# Mutating a minibinder against Bacteroidota sigma-70

The target was RNA polymerase subunit sigma-70 from Bacteroidota, possibly a single domain of it.

Target sequence: MPNLINNTSDTTLIALIKDGDSSAFRQLVDRYKDVSLSLAFSILKDSDIAEDALQESFLKVYKNIHKFRAKASFATWLYRIVVNTSIKEAMKMLKSDEALLLQLYYLSELSVKEIMLVTKFKRSKVKVTLHRGRENLRLVLGNILGEEIELLL

Starting binder: SPVKLTDEEKLIYVALMISIEDGDLEEAVMALRALFRRTPSKEQRREIAALIQKLIRASEAAAASGEGLSPEQAEELRRRVREVFRERMAQ

Modelled complex:
Amino acid sequence: MPNLINNTSDTTLIALIKDGDSSAFRQLVDRYKDVSLSLAFSILKDSDIAEDALQESFLKVYKNIHKFRAKASFATWLYRIVVNTSIKEAMKMLKSDEALLLQLYYLSELSVKEIMLVTKFKRSKVKVTLHRGRENLRLVLGNILGEEIELLL
Amino acid sequence: SPVKLTDEEKLIYVALMISIEDGDLEEAVMALRALFRRTPSKEQRREIAALIQKLIRASEAAAASGEGLSPEQAEELRRRVREVFRERMAQ
Repeated sequence: MPNLINNTSDTTLIALIKDGDSSAFRQLVDRYKDVSLSLAFSILKDSDIAEDALQESFLKVYKNIHKFRAKASFATWLYRIVVNTSIKEAMKMLKSDEALLLQLYYLSELSVKEIMLVTKFKRSKVKVTLHRGRENLRLVLGNILGEEIELLL
Repeated sequence: SPVKLTDEEKLIYVALMISIEDGDLEEAVMALRALFRRTPSKEQRREIAALIQKLIRASEAAAASGEGLSPEQAEELRRRVREVFRERMAQ
């Protein structure tokens, strides 16, 4: 018979974790790991990197659990940490070509044709690299566009 | 001369331009607020605040009409953003 761990409230588990109960922390991790992994994967699109980001995220939760003020649900607070951790990891993965082409296109205002001339990239590489760069940068923006307070914790 | 955008601010600026291009005006406002918080000059903060108000009005107008932003409206907004940040790009 499962011990019905899901019936123990997040509030109860958090109080136990704050008192140093590592078993309560593992229960909280088990409760949220599948959804959290899915969130990380949606950003990182690589299973091994998503697993690493998830582990980093739960370490941040453990280190910062005393700062959780219950202004939002624990799930909301956790998922923001997962998303922001994954976006920071995605920024590290934003390839130099993607960053370069985004800057040439949006900052320097070069056309695709002008980018081809400057970089010697073929048209298809320019288009694919810009497309991937846009998608990756949009995912990175969660950290920047309004979720910064959670990262400062 | 005005303080140039940092590498992080350049990424926020690119994201702002992508958000306007895609018609995601709520995200565009959030990117402008992030740039506002990073801008030390009072005059430049006033210019960014004016852009924020312009985007909020455009978002409300798009919601009221139900049609979203036209490509021409998006390009006009992007042109206004470029004007505000032009001196901080300075290359």

All structures and binding effects described here were computed rather than measured.

## Round 1

Tryptophan in place of the binder's Leu11, with methionine in place of Ala34, gave a large predicted gain. On the first helix, Leu11 had touched target Met91 and Leu137, while the larger indole also reached Leu94, Ala99, Leu102 and Gln103. On the second, Met34 met target Ile144 where alanine had made no steady contact. Either could have helped by burying nonpolar surface, and both entered the parent sequence.

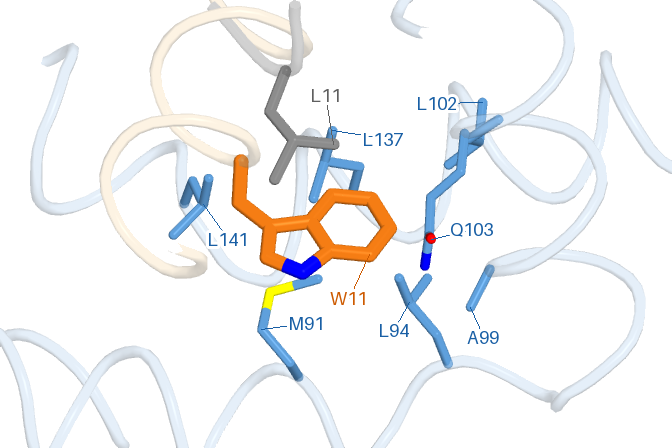
Tryptophan in place of Leu11 near target Met91, Leu102 and Leu137, with the old side chain gray, the new one orange and target residues blue. Dashes in these pictures mark polar contacts in a single prediction; only those that persist from model to model count as bonds in the text.

## Round 2

With tyrosine in place of binder Trp11, the modelled interface deteriorated. Tyrosine retained target Met91 and Leu137 and hydrogen-bonded to Gln103, but lost Leu94, Ala99 and Leu102. The polar bond apparently could not replace the broader packing, so tryptophan stayed.

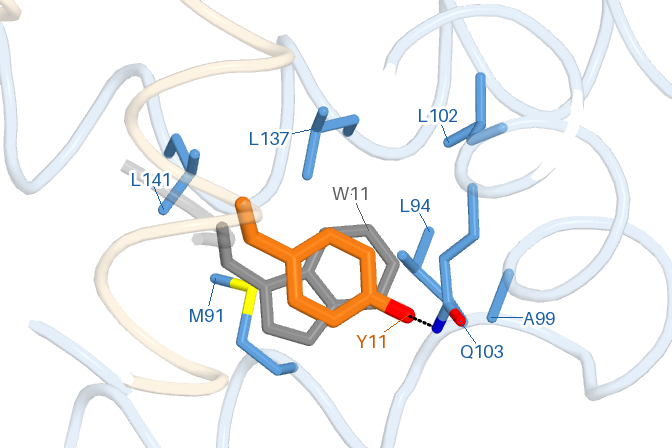
Tyrosine in place of Trp11, near target Met91, Gln103 and Leu137.

## Round 3

Lysine in place of binder Glu27 left the modelled interface essentially unchanged. Both side chains rested against target Leu145, suggesting that charge mattered little here. The mutation was not kept.

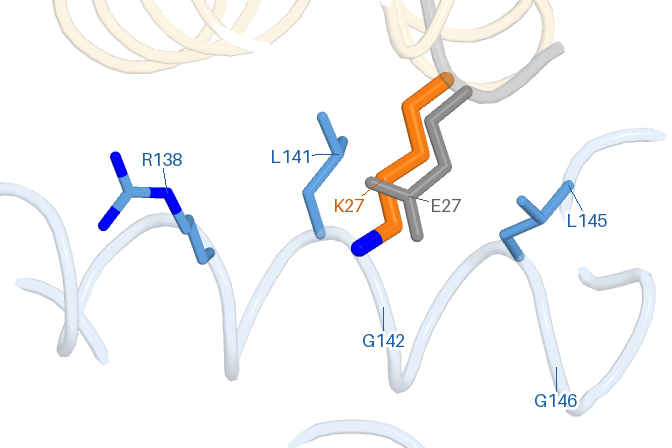
Lysine in place of Glu27, near target Arg138 and Leu145.

## Round 4

Leucine in place of binder Pro2 and tyrosine in place of Trp11 brought a predicted loss. Neither residue at loop position 2 touched the target steadily, and Tyr11 again gave up target Leu94, Ala99 and Leu102. Given round 2, tyrosine was the likely cause. Both were discarded.

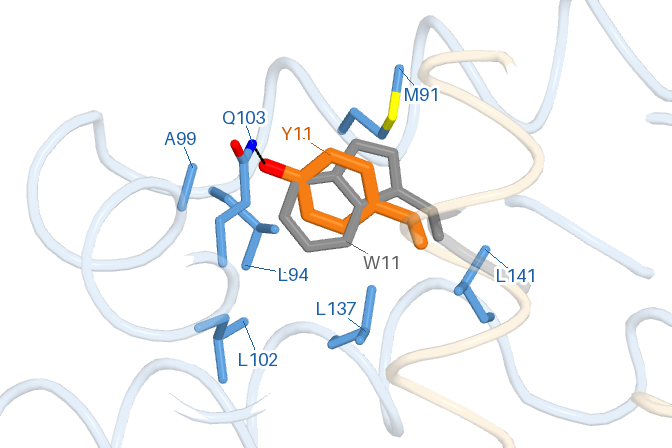
Tyrosine in place of Trp11, beside target Leu94, Ala99 and Leu102.

## Round 5

The binder received alanine in place of Val14 and aspartate in place of Glu27, and the modelled interface deteriorated. Valine had nestled against target Tyr106, Leu107 and Leu137, which alanine's methyl only grazed. Asp27 still touched target Leu145, making the shortened nonpolar side chain the likelier culprit. Neither was kept.

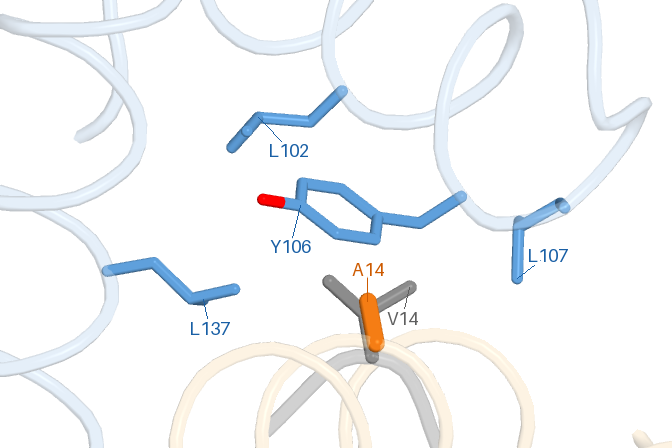
Alanine in place of Val14, facing target Tyr106, Leu107 and Leu137.

## Round 6

A large predicted loss followed lysine in place of binder Glu8 and isoleucine in place of Arg37. Glu8 had lain against target Asn84 and Ile87, whereas lysine only brushed Ile87. Isoleucine, lacking a side-chain donor, could not reproduce arginine's hydrogen bond to the backbone of target Leu153. Either might have been responsible, and both were dropped.

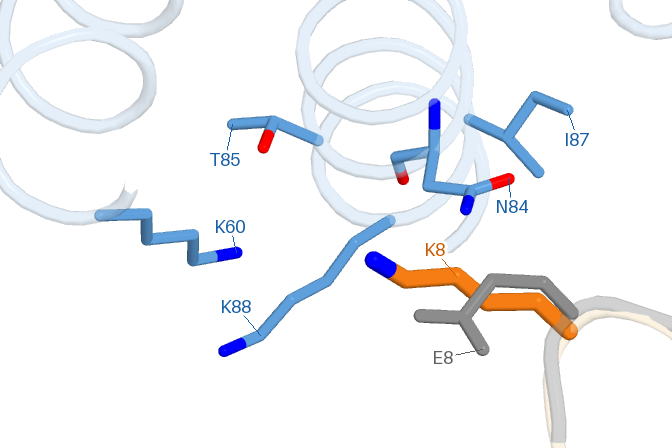
Lysine in place of Glu8, near target Asn84, Ile87 and Lys88.

## Round 7

With serine in place of binder Trp11 and glutamate in place of Ile18, the modelled interface deteriorated sharply. The binder could no longer be placed reliably, so the new contacts were unknown. Serine removed the indole, while glutamate put a charge where isoleucine had packed against target Tyr106, Arg134, Leu137 and Arg138. Both plausibly undermined nonpolar packing, and the parent sequence stood.

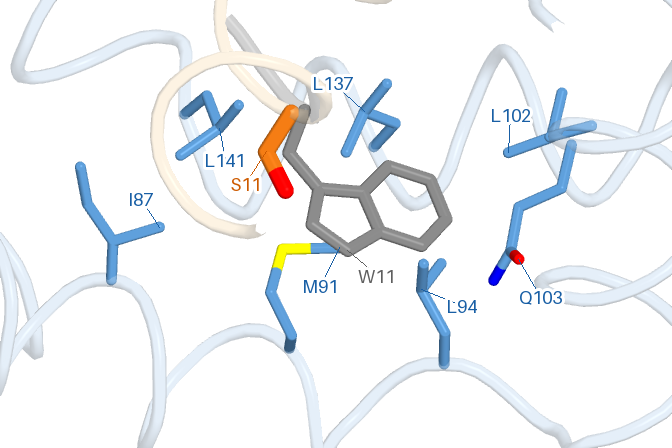
Serine in place of Trp11, overlaid on the earlier pose near target Met91, Leu102 and Leu137.

## Round 8

Asparagine in place of binder Glu8 and lysine in place of Met30 produced a predicted gain. Asn8 kept the contact with target Ile87, and its amide hydrogen-bonded to the backbone of Asn84. Lys30 lay against target Leu145, which methionine had only skimmed, and binder Met34 now reached target Leu145 and Leu153. The contributions could not be separated, and both mutations joined the parent sequence.

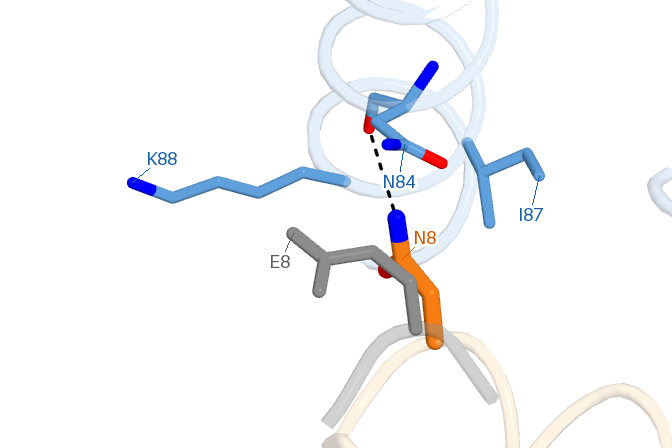
Asparagine in place of Glu8, beside target Asn84 and Ile87.

## Round 9

Phenylalanine in place of binder Ile18, paired with proline in place of Arg38, made no appreciable predicted difference. The ring retained target Tyr106, Arg134 and Arg138 and added Leu137, while proline lost the hydrogen bond to target Asn84. Both may have been tolerated, or their effects may have cancelled. Neither was adopted.

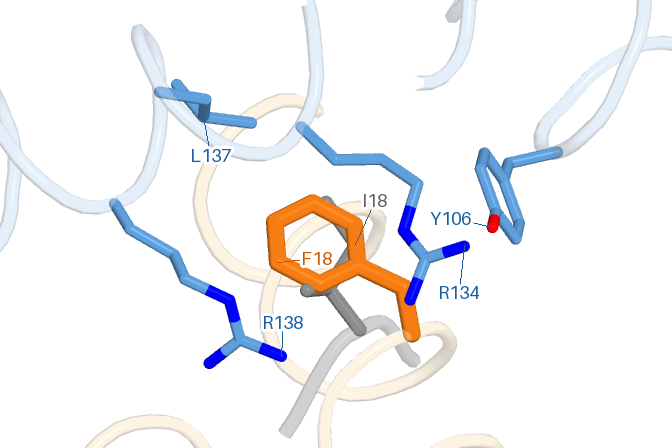
Phenylalanine in place of Ile18, among target Tyr106, Arg134, Leu137 and Arg138.

## Round 10

Proline in place of binder Ala31 and leucine in place of Met34 caused a large predicted loss. Both still touched target Leu145, but leucine missed Ile144 and Leu153, which the longer methionine had reached. Proline may also have distorted the second helix, since it lacks a backbone NH. Binder Asn8 and Lys30 lost their contacts too, and the pair was discarded.

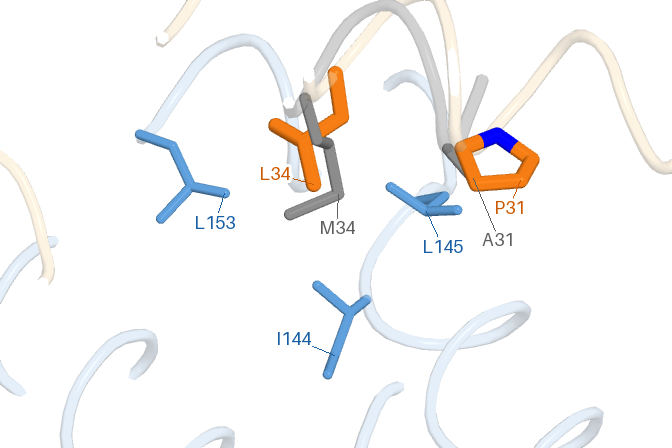
Leucine in place of Met34 and proline in place of Ala31, near target Ile144, Leu145 and Leu153.

## Round 11

The modelled interface improved with tyrosine in place of binder Arg38. Like arginine, tyrosine hydrogen-bonded to target Asn84, but it also packed against Asn84 and Leu153. Adding a flat, rigid surface while preserving the polar bond probably explained the benefit. Tyr38 became part of the parent sequence.

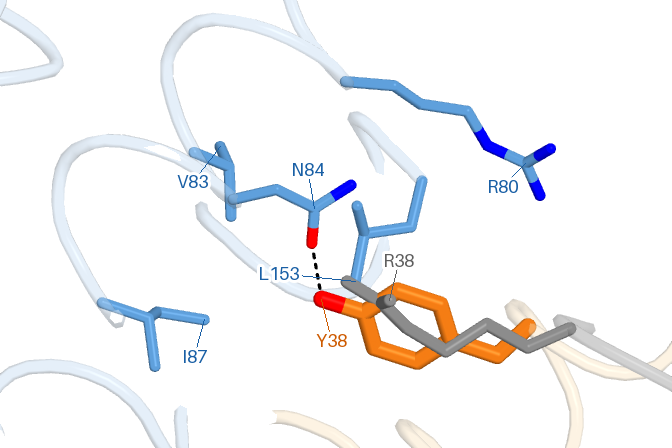
Tyrosine in place of Arg38, near target Asn84 and Leu153.

## Round 12

Leucine in place of binder Trp11 and arginine in place of Tyr38 restored the starting residues, at a large predicted loss. Leu11 touched target Met91, Leu137 and Leu141 but left Leu94, Ala99, Leu102 and Gln103 behind. Arg38 scarcely reached target Asn84 or Leu153. Together with rounds 2 and 11, this suggested that both aromatics mattered, and they were retained.

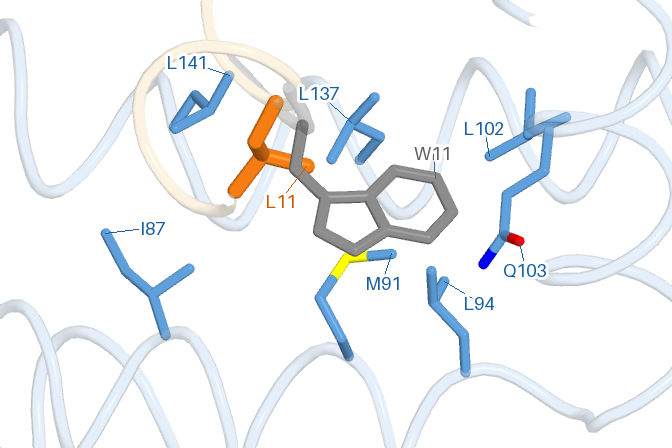
Leucine in place of Trp11, near target Met91, Leu137 and Leu141.

## Round 13

With leucine in place of binder Lys10 and arginine in place of Ile18, the predicted loss was large. No dependable binding pose emerged. Lys10 had leaned on target Leu107, and Ile18 on Tyr106 and Arg134. A positive charge so near target Arg134 could have been repelled, though the loss of lysine might also have contributed. Both mutations were dropped.

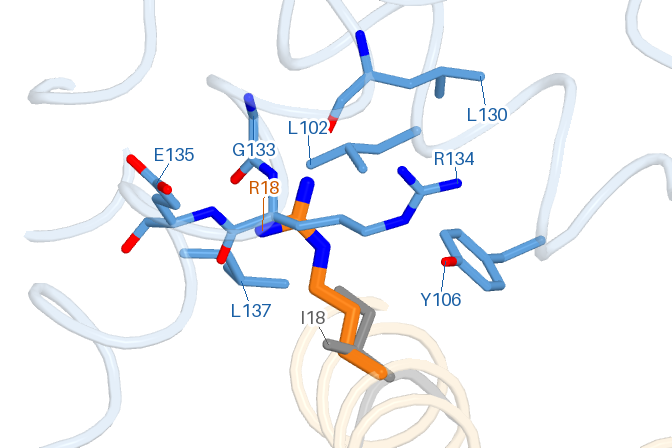
Arginine in place of Ile18, overlaid on the earlier pose near target Tyr106 and Arg134.

## Round 14

Leucine in place of both Ile12 and Ala31 of the binder yielded neither a predicted gain nor a loss. Position 12 remained only loosely in touch with target Leu141, and Leu31 met target Leu145 as alanine had. The extra bulk apparently found little new surface, and the parent sequence was unchanged.

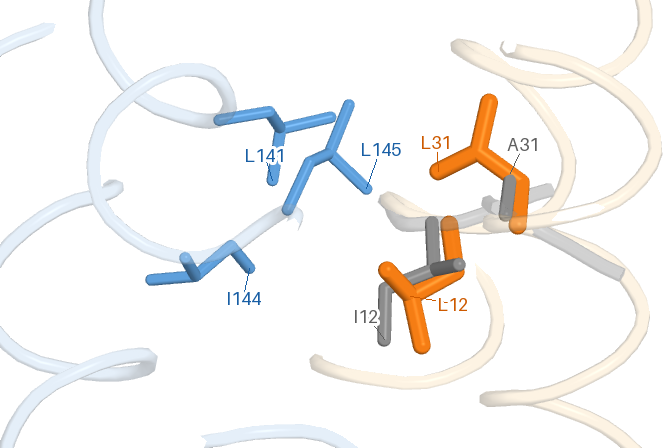
Leucine in place of Ala31 and Ile12, near target Leu141, Ile144 and Leu145.

## Round 15

Serine in place of binder Asn8 and lysine in place of Arg33 made the modelled interface deteriorate. Serine preserved the bond to the backbone of target Asn84 and the contact with Ile87, but Lys33 largely withdrew from target Glu150, against which arginine had packed. Binder Tyr38 also lost its hold on target Asn84. The contacts did not single out either mutation, and neither was kept.

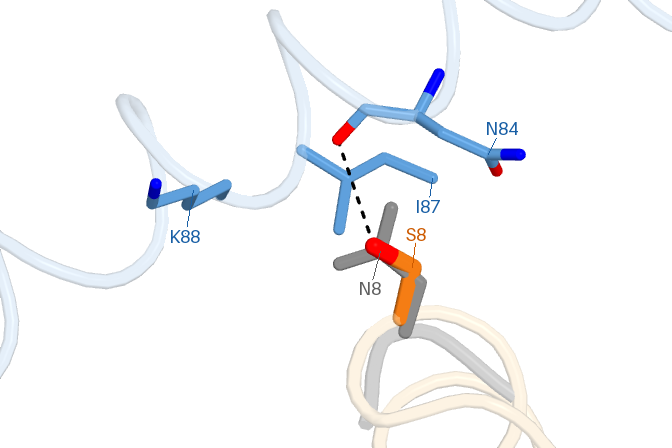
Serine in place of Asn8, beside target Asn84 and Ile87.

## Round 16

Glycine in place of binder Ala15 and arginine in place of Ile18 led to a large predicted loss. The binder shifted, leaving neither position in steady contact, and its Asp22 lost a salt bridge to target Arg138. Alanine had only grazed target Leu137, Leu141 and Leu145, but glycine could have loosened the helix. Arg18 was again suspect, although never tested alone. Both were discarded.

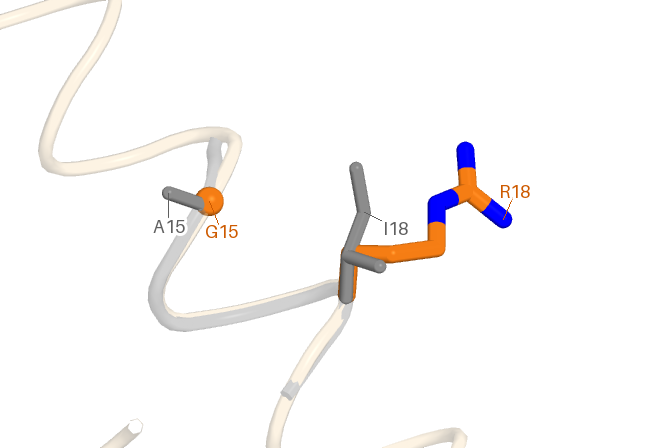
Arginine in place of Ile18 and glycine in place of Ala15, with the old binder overlaid on the new pose and no target residue near enough to draw.

## Round 17

The modelled interface held about level with lysine in place of both Glu27 and Arg37 of the binder. Position 27 stayed marginal, near target Leu145. Lys37 kept the backbone hydrogen bond to target Arg80 and the packing on Leu153, but lost arginine's contacts with Glu150, which were apparently dispensable here. Neither mutation was adopted.

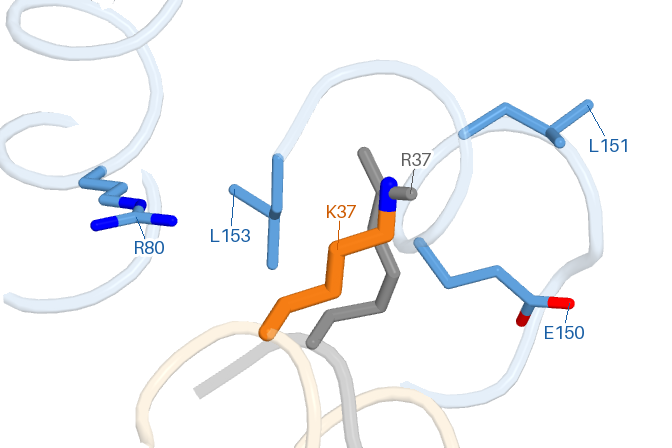
Lysine in place of Arg37, near target Arg80, Glu150 and Leu153.

## What the predictions favor

The best design came from round 11 and carried Asn8, Trp11, Lys30, Met34 and Tyr38, a large predicted gain over the start.

Final binder: SPVKLTDNEKWIYVALMISIEDGDLEEAVKALRMLFRYTPSKEQRREIAALIQKLIRASEAAAASGEGLSPEQAEELRRRVREVFRERMAQ

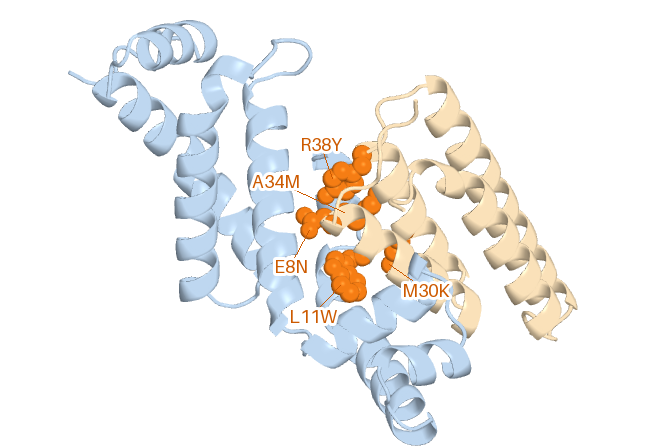
The final complex, with the target pale blue, the binder pale orange and side chains differing from the start as orange spheres.

On the binder's first helix, the predictions favored broad nonpolar packing. Trp11 covered the target patch around Met91, Leu102 and Leu137 better than tyrosine did. Val14 suited target Tyr106, Leu107 and Leu137, and position 18 appeared to need a hydrophobe such as isoleucine or phenylalanine. Beside it, binder Glu21 and Asp22 paired with target Arg134 and Arg138, though neither was mutated.

On the second helix, the favored design placed a long, flexible Met34 against target Ile144 and Leu145, and a hydrogen-bonding aromatic, Tyr38, against target Asn84 and Leu153. Asn8, a small polar residue, and Lys30, with its long aliphatic stem, helped as a pair. Position 27 seemed indifferent to charge, and position 37 accepted arginine or lysine.

The predictions argued against smaller side chains at binder position 11. Charge at 18, alanine at 14, glycine at 15, proline at 31 with leucine at 34, and lysine at 8 with isoleucine at 37 also look best avoided, although each was tested only in combination.